A binder for this site on the PKHD-type hydroxylase CYB_2270 from Synechococcus sp. faced two kinds of chemistry: a strand edge, with backbone groups available for hydrogen bonding, and neighbouring helices that mixed nonpolar side chains with glutamines and acids. A 68-residue minibinder had to complement both.

Target sequence: MILCIGDVLSLAELQQILSLIADAEFVDGALTAGWNARLVKNNRQMPKGSLQQRKIEEIILAALERNLLFQMAARPKLIHSILISCYEAGMSYGTHTDDALMLDRHQLMRTDISFTLFLSAPEDYDGGELKIESSEGEQAYKLPAGALILYPASTLHRVEPVTRGIRYAAVSWVQSLIRDPQEREILFDLQTVRQQMFQESGKTRHFDLISKVYANLLRKWAEL

Starting binder: MSYRLEQDDDGNYEVYDEDGNLVIKAERAEDDDDDDSDIAYLSFYERDGKTVYFLVDRSGTLQVAIRL

In silico complex, binder last:
């Protein structure tokens, strides 16, 4: 499932993050890439653990925690440290898949979901589309600032060359309680239908049966 | 993602698109004393072959997503 979530950041949070970015140092992004991704990674990123990175991370994690659509779609167990990326004119990230396992703060995690939170307004730069390969072909995404796209980390994807301006984005990975992307989609749909049944008719026999199905699938599939 | 949430005098949710068109009109949750859910209202509609989700949390904040 690929989901675009609008207004994950408030205007105030976005302005605060952009102010922190303006005061921050960025270093070569290839320093954090594995050997194969490094062949195609040409960007910059904020140093992990810098004062600005930690403040931005705190804002973003709070925003994700309160976003119920993100919580329903991702069902997060662990969220990787937030990478703040920068693409200036001539920078790009060639086609790759993310590492299946990542060591983050001395803890090994599985990457089930990748997300990109856009921080630059789309009119402030040219190019820089996130392109994702699917069974239906290739799709390009360039969201408003404060909007997020999440997608299975198992996909091939790239960032098209930036030809004007500066693309800022926050990138991270989720280890989900639900490993299988199809099972996550089933639970998302069941939660949606269950909620609508309650809104229409309240606590009925049908609502109780769907609640049982949803809860039992969650017990069956969740990895704590 | 320029959707806007309003409530009428009866507490019913109204969601407008970027052009000011009403795209969702729904009754307020009939049992707002049910604290088992953080969701006050959830709906969706089809636009251009995609599903658009609208979620109102218990604080009254609108959240919007497009499923691709």
């Amino acid at each position: 499932m690929i989901l675009c979530i609008g207004d994950v950041l408030s205007l105030a949070e976005l302005q605060q993050i952009l102010s922190l970015i303006a005061d921050a140092e960025f270093v070569d992004g290839a320093l954090t890439a594995g050997w194969n991704a490094r062949l195609v990674k040409n960007n910059r990123q904020m140093p992990k653990g810098s004062l600005q990175q930690r403040k931005i991370e705190e804002i973003i994690l709070a925003a994700l925690e309160r976003n119920l659509l993100f919580q329903m779609a991702a069902r997060p167990k662990l969220i990787h440290s937030i990478l703040i990326s920068c693409y200036e004119a001539g920078m790009s990230y060639g086609t790759h898949t993310d590492d299946a396992l990542m060591l983050d703060r001395h803890q090994l995690m599985r990457t089930d979901i990748s997300f990109t939170l856009f921080l630059s307004a789309p009119e402030d730069y040219d190019g820089g589309e996130l392109k994702i390969e699917s069974s239906e072909g290739e799709q390009a995404y360039k969201l408003p600032a404060g909007a997020l796209i999440l997608y299975p980390a198992s996909t091939l994807h790239r960032v098209e060359p930036v030809t004007r301006g500066i693309r800022y984005a926050a990138v991270s990975w989720v280890q989900s309680l639900i490993r299988d992307p199809q099972e996550r989609e089933i639970l998302f749909d069941l939660q949606t239908v269950r909620q609508q049944m309650f809104q229409e008719s309240g606590k009925t026999r049908h609502f109780d049966l769907i609640s049982k199905v949803y809860a039992n699938l969650l017990r069956k599939w969740a990895e704590l | 993602m320029s959707y806007r949430l309003e409530q009428d005098d009866d507490g019913n949710y109204e969601v407008y698109d970027e052009d000011g068109n009403l795209v969702i009109k729904a009754e307020r949750a009939e049992d707002d004393d049910d604290d088992d859910s953080d969701i006050a209202y959830l709906s969706f509609y089809e636009r251009d072959g995609k599903t658009v989700y609208f979620l109102v949390d218990r604080s009254g904040t609108l959240q919007v997503a497009i499923r691709l």

All structures and outcomes here were predicted by computation, not measured in an experiment. Each variant was made from the current lead, initially the starting binder, and compared with it.

## Variant 1: S37L

The binder's loop residue S37, which grazed target Q195, became leucine. Predicted affinity fell. The leucine reached target M72, but binder M1 lost target I5 and binder D38 lost target L68, losses that may have outweighed the new nonpolar contact.

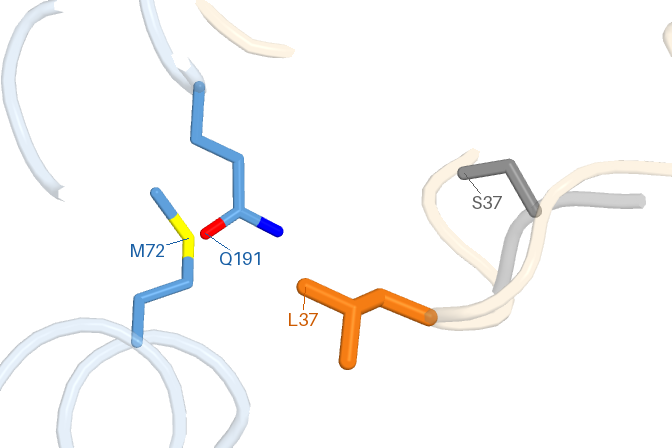
S37L near target M72 and Q191, with the old binder laid onto the new pose, the old side chain gray, the new one orange and target residues blue. Each close-up shows one of several predicted models, with close polar atoms joined by dashes; the text counts only contacts that most of the models share.

## Variant 2: S37L+A40V+Y41L

S37L returned with two mutations in binder strand 4, where A40 skimmed target Q195 and Q199, and Y41 rested against the latter. Predicted affinity rose, making this the current lead.

Binder L37 now met target Q191, while V40 and L41 made only glancing contact. Nearby, binder L42 gained target M72, so the strand may have settled better against the helices. No single mutation could be credited.

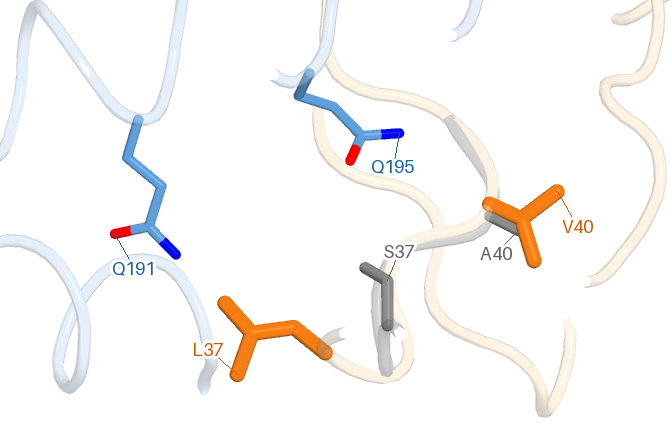
A40V and S37L beside target Q191 and Q195.

## Variant 3: L68Y

The binder's terminal L68 formed a backbone hydrogen bond with target I2 and lay against target I2, C4 and Y141. Tyrosine was predicted to be tolerated, without displacing the lead. It kept the same contacts, suggesting that the patch had room for a ring but gained little from one.

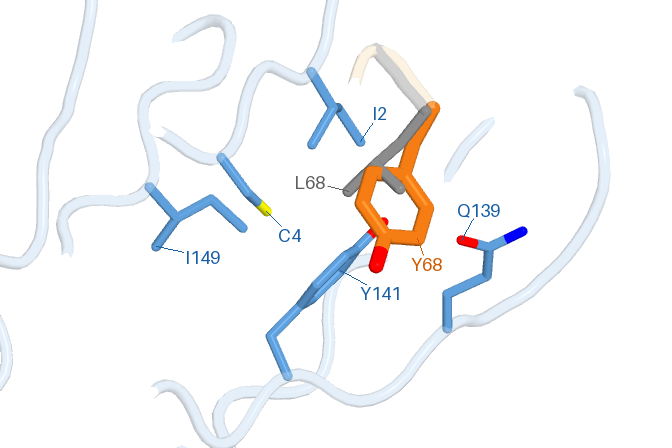
L68Y among target I2, C4, Q139, Y141 and I149.

## Variant 4: L42T+F44S+Q63L

In binder strand 4, L42 contacted target M72, T192 and Q195, and F44 covered target T192 and Q196. In strand 6, binder Q63 hydrogen-bonded to the backbone of target R66, L68 and L69. Replacing all three caused a large predicted loss.

Threonine hydrogen-bonded to target Q195 but gave up M72 and T192, serine scarcely reached target Q196, and leucine could not reproduce the glutamine's hydrogen bonds. Lost nonpolar burial and lost polar pairing were both plausible causes.

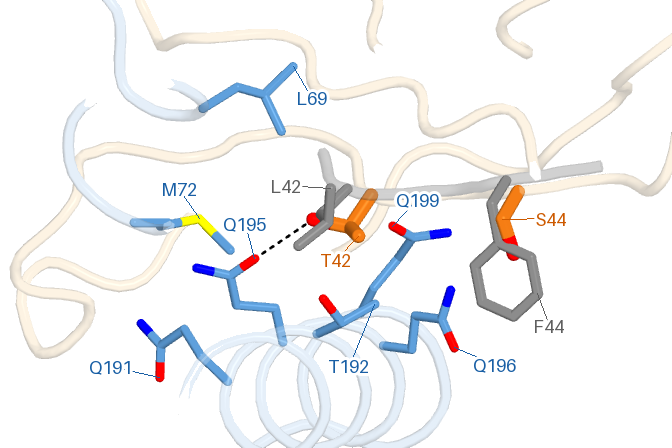
L42T and F44S facing target M72, T192, Q195, Q196 and Q199.

## Variant 5: M1F

Binder M1, lying against target C4 and I5, became phenylalanine. A slight predicted gain made this the current lead. The ring kept those contacts and added target G6, P144 and A147, probably burying more nonpolar surface. Elsewhere, binder A29 reached target Q199, and binder D32 formed a salt bridge with target R194.

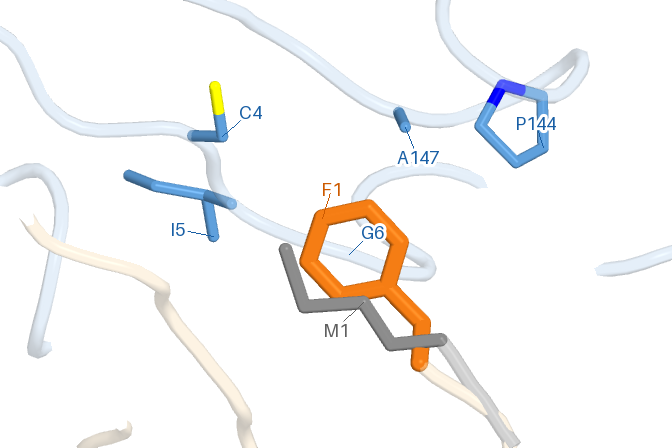
M1F beside target C4, I5, G6, P144 and A147.

## Variant 6: L41S+V64L+R67Y

Binder L41 brushed target Q199. In strand 6, binder V64 paired its backbone with target G6, while binder R67 touched target M1 and formed salt bridges with target E185 and D189. Predicted affinity fell sharply with the three mutations.

No reliable pose emerged, so contacts could not explain the result. One possibility was that leucine supported the pairing strand less well than β-branched valine.

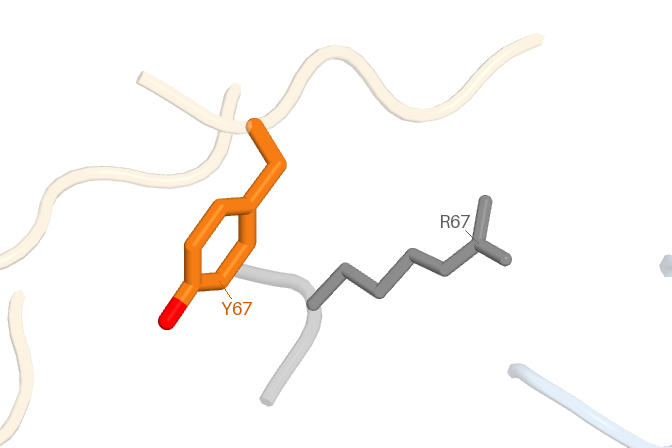
R67Y, with the old binder laid onto the new pose and no target residue near enough to draw.

## Variant 7: D32H+I39P+F44Y

These mutations altered binder D32, paired with target R194; binder I39, against target Q195; and binder F44, over target T192 and Q196. Predicted affinity hardly moved, and the lead stood.

Histidine met target F198, the proline backbone hydrogen-bonded to target Q195, and tyrosine preserved the phenylalanine's contacts. Binder D38 took over the salt bridge, perhaps compensating for the removed acid.

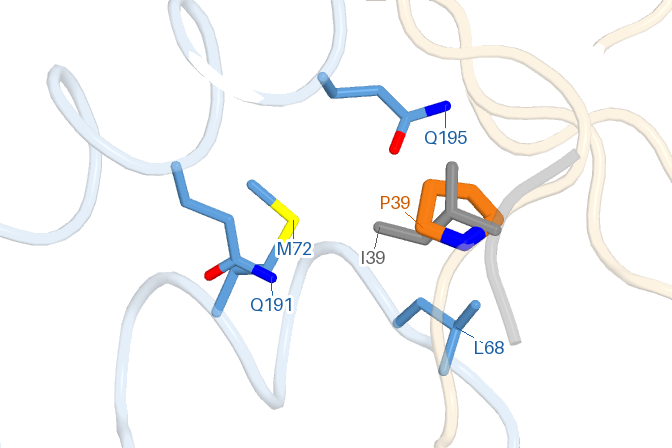
I39P near target L68, M72, Q191 and Q195.

## Variant 8: D32H

Alone, D32H removed the loop acid paired with target R194. Predicted affinity was essentially unchanged, as was the lead. Histidine lay against target F198 and F207, so either aromatic contact replaced the salt bridge or that bridge had contributed little.

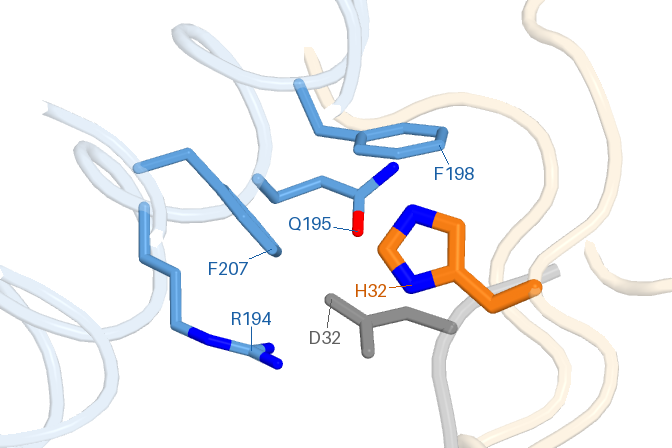
D32H beside target R194, Q195, F198 and F207.

## Variant 9: D34Y+D35V+R67N

In the binder, D34 touched target R194, D35 hydrogen-bonded to target Y214, and R67 paired with target E185 and D189. Their replacement was predicted to be tolerated, though it was not carried forward.

Tyrosine found target F198 and K203, while valine and asparagine made only marginal contact. The arginine's salt bridges appeared dispensable, although new contacts could have masked a cost.

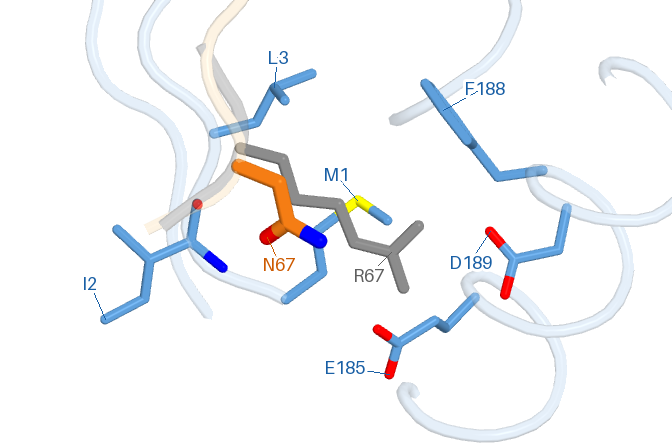
R67N near target M1, I2, L3, E185, F188 and D189.

## Variant 10: R67L

Binder R67, the partner of target E185 and D189, was next changed alone, to leucine. Predicted affinity held steady, and the lead remained. Leucine rested on target M1 and L3. Exposed charge pairs often yield little because water solvates the separate charges well, which could explain why both uncharged replacements were accommodated.

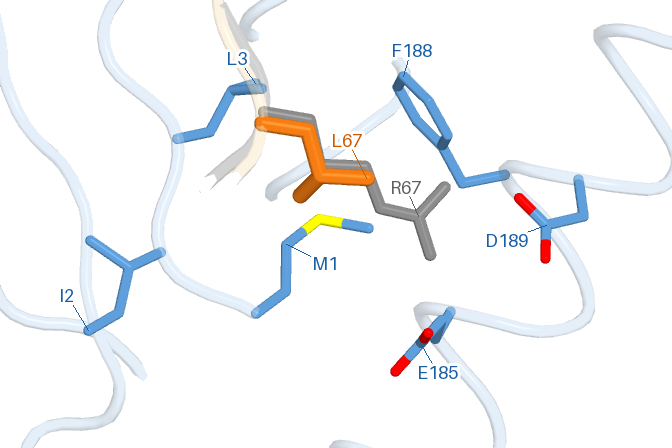
R67L near target M1, I2, L3, E185, F188 and D189.

## Variant 11: F1M+V64T+L68A

Binder F1 spanned target C4 to G6, P144 and A147; binder V64 paired with target G6; and binder L68 covered target I2, C4 and Y141. Together, the mutations lowered predicted affinity.

The backbone hydrogen bonds survived, but methionine reached only target C4 and I5, and alanine lost target C4. Reduced packing at the termini was a likely contributor, though threonine's polarity might also have mattered.

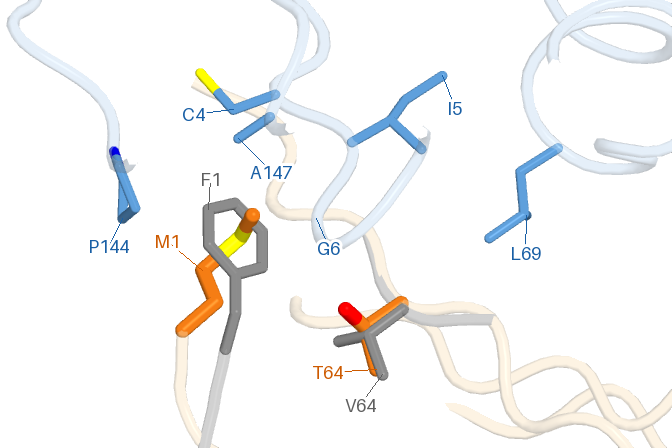
F1M and V64T beside target C4, I5, G6, L69, P144 and A147.

## Variant 12: F1M+D35P+V40A

Binder F1, on the patch around target C4, was replaced along with D35, bonded to target Y214, and V40, skimming target Q195 and Q199. The combination was predicted to be damaging.

Neither methionine nor proline held a steady target contact, and alanine remained peripheral. Losing the ring probably contributed, given its slight predicted benefit in variant 5.

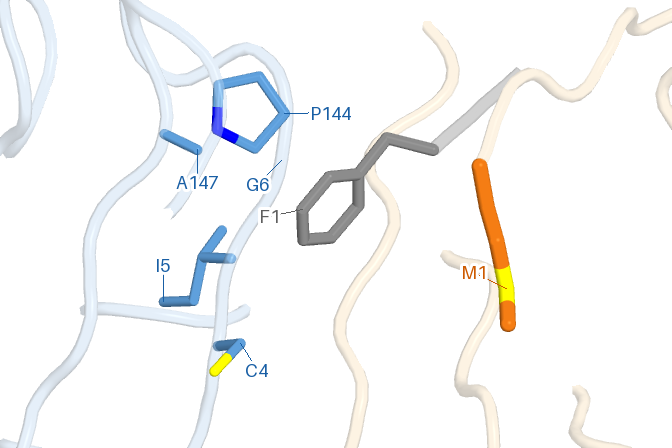
F1M near target C4, I5, G6, P144 and A147.

## Variant 13: A29L

The binder's loop residue A29, touching target Q199, was enlarged to leucine. There was no appreciable predicted change, and the lead was retained. Leucine met the same glutamine, a polar partner that presumably offered little to extra hydrocarbon.

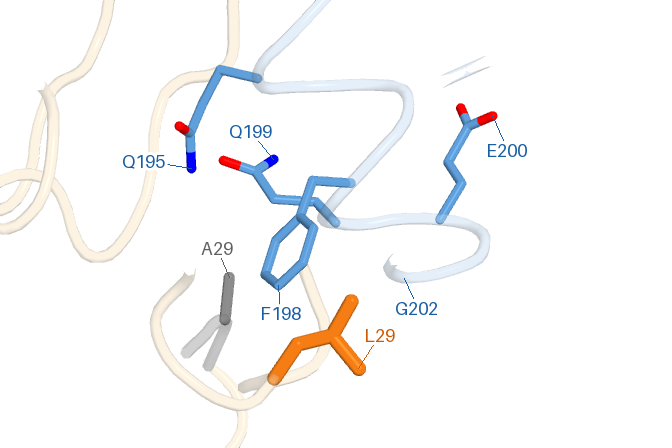
A29L near target Q195, F198, Q199, E200 and G202.

## Variant 14: D32H+I39P+L68M

Binder D32 and I39, contacting target R194 and Q195 respectively, changed together with binder L68, on target I2, C4 and Y141. Predicted affinity was higher, and this became the current lead.

Histidine grazed target F198, while proline contacted target L68 and hydrogen-bonded through its backbone to target Q195. Methionine kept the leucine's partners, perhaps fitting them better through its flexibility. Comparison with variant 7 hinted at L68M, but that variant also carried F44Y, so the cause was not isolated.

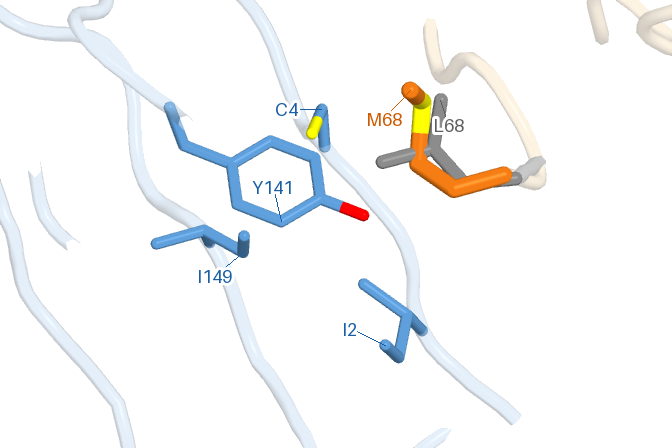
L68M among target I2, C4, Y141 and I149.

## Variant 15: F1M+V40A+M68V

In the new lead, F1 lay along target C4 to G6, V40 skimmed target Q195 and Q199, and M68 covered target I2, C4 and Y141. Changing all three brought a predicted loss.

The terminal valine kept the same partners, but binder M1 had no stable contact and binder P39 lost its hold on target L68 and Q195. Smaller side chains may have loosened the fit in several places.

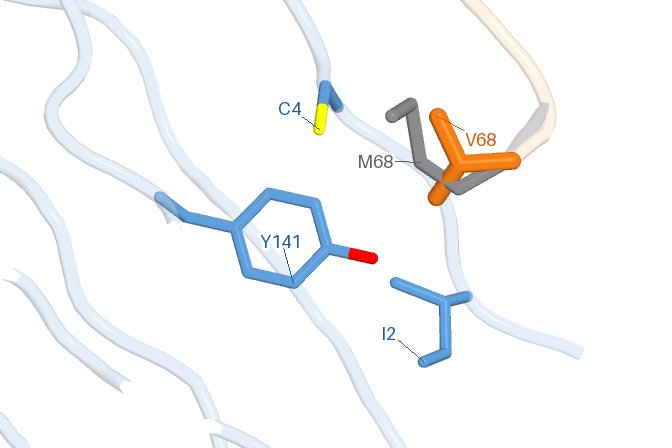
M68V beside target I2, C4 and Y141.

## Variant 16: P39I+V40D+M68R

Binder P39, against target L68 and Q195, reverted to isoleucine, while charges replaced the peripheral V40 and the M68 that covered target I2, C4 and Y141. Predicted affinity was lower.

Arginine formed a salt bridge with target E136 and touched target Q139, abandoning the nonpolar patch and the backbone bond to target I2. That exchange was probably unfavourable, although isoleucine also lacked the proline's backbone hydrogen bond.

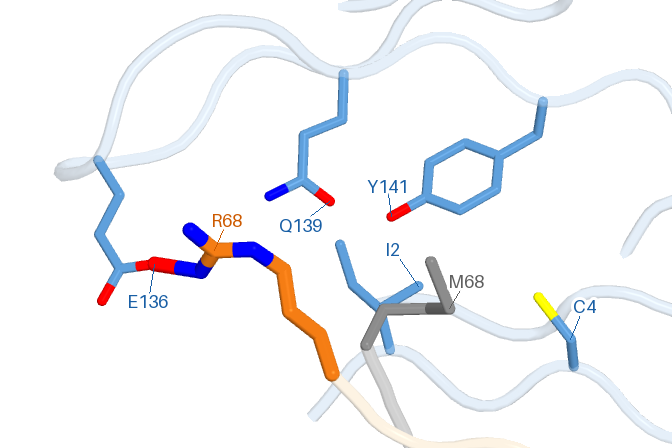
M68R near target I2, C4, E136, Q139 and Y141.

## Variant 17: A29S+L41Y+F44T

In the current lead, A29 had no steady partner, L41 brushed target Q195 and Q199, and F44 covered target T192 and Q196. These mutations were predicted to be severely damaging.

Serine stayed out of contact and tyrosine met target Q199, but threonine hardly reached the ring's former partners. Binder L42 also lost target M72. As in variant 4, a small polar residue at position 44 was suspect, though reversing Y41L might have contributed.

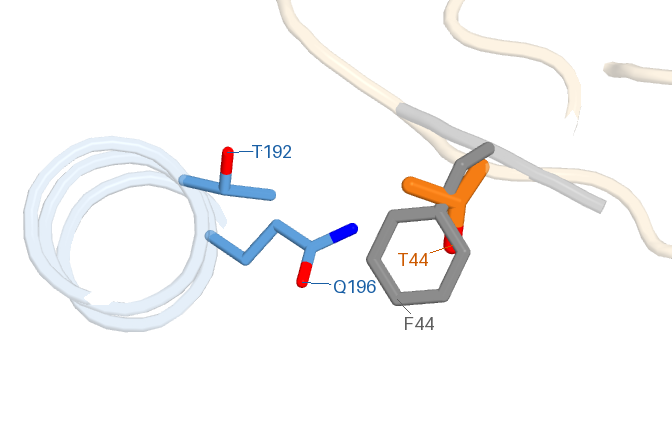
F44T opposite target T192 and Q196.

## Variant 18: S43H+V64D+R67L

Binder S43 lightly touched target Q196, binder V64 paired with target G6, and binder R67 engaged target E185 and D189. With all three replaced, predicted affinity dropped steeply.

The binder could not be placed with confidence. Since R67L had been neutral in an earlier lead, suspicion fell on the other mutations, particularly aspartate, a charged residue poorly suited to a pairing strand.

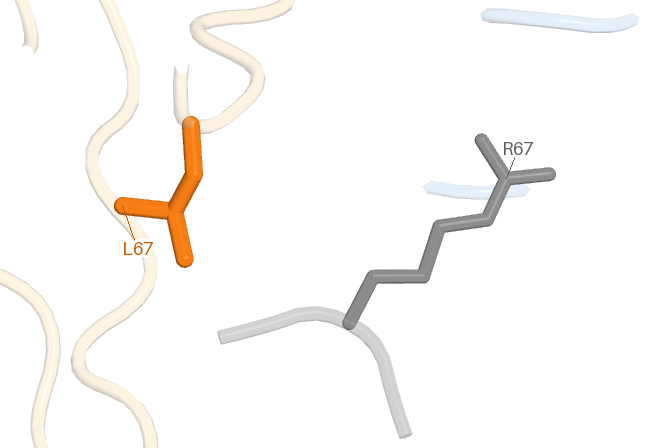
R67L, with the old binder superimposed on the new pose and no target residue within drawing range.

## Variant 19: L41Q+Q63N+A65F

Binder L41 skirted target Q195 and Q199, binder Q63 bonded to the backbone of target R66, L68 and L69, and binder A65 nestled against target L3, I5 and L69. The predicted loss on mutating them was large.

No dependable pose was available to interpret. Phenylalanine may have overfilled the alanine's space, and asparagine may have been too short for the glutamine's hydrogen bonds.

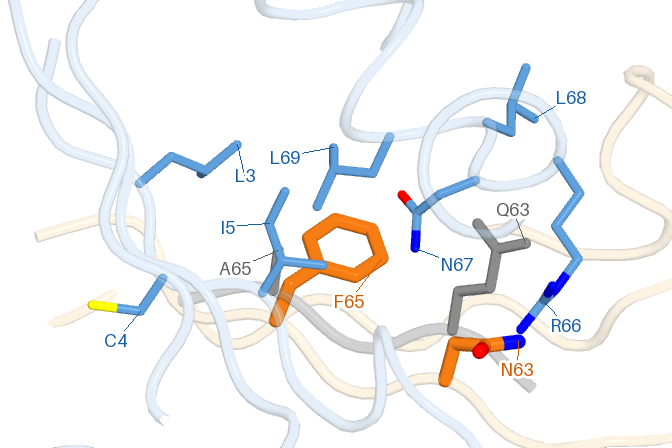
A65F and Q63N near target L3 to I5 and R66 to L69.

## The resulting design

Variant 14 was the best design overall, with far higher predicted affinity than the start. It carried M1F+D32H+S37L+I39P+A40V+Y41L+L68M.

Final binder: FSYRLEQDDDGNYEVYDEDGNLVIKAERAEDHDDDDLDPVLLSFYERDGKTVYFLVDRSGTLQVAIRM

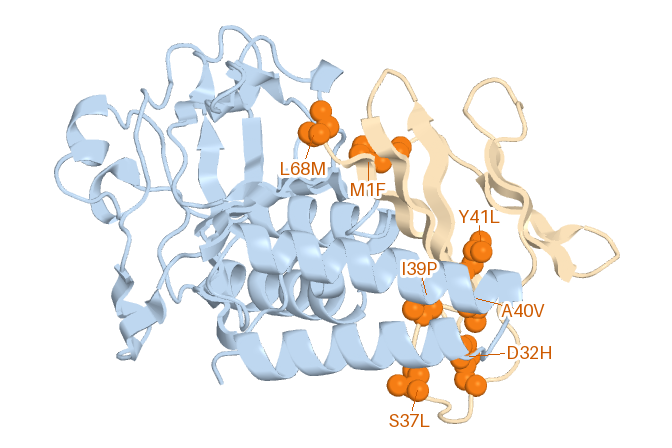
The final complex, with the target pale blue, the binder pale orange and side chains that differ from the start as orange spheres.

Along the target's strand edge, the predictions favoured backbone pairing of binder V64, I66 and M68 with target G6, C4 and I2. Nonpolar side chains flanked this pairing: phenylalanine at binder position 1, and a sizeable residue such as methionine at 68. The best designs also kept binder Q63 for hydrogen bonding and the small A65 for close packing.

Against the helices, they favoured binder L42 and an aromatic ring at 44, accompanied by P39 and by the unvaried Y53 and L55, which covered target F188 and target L68 and L69 respectively. Salt bridges from binder positions 32 and 67 appeared optional.

The changes to avoid, inferred from combined mutations, were small polar residues at binder positions 42 and 44, replacement of Q63 or V64, bulk at 65, and a short or charged side chain at 68.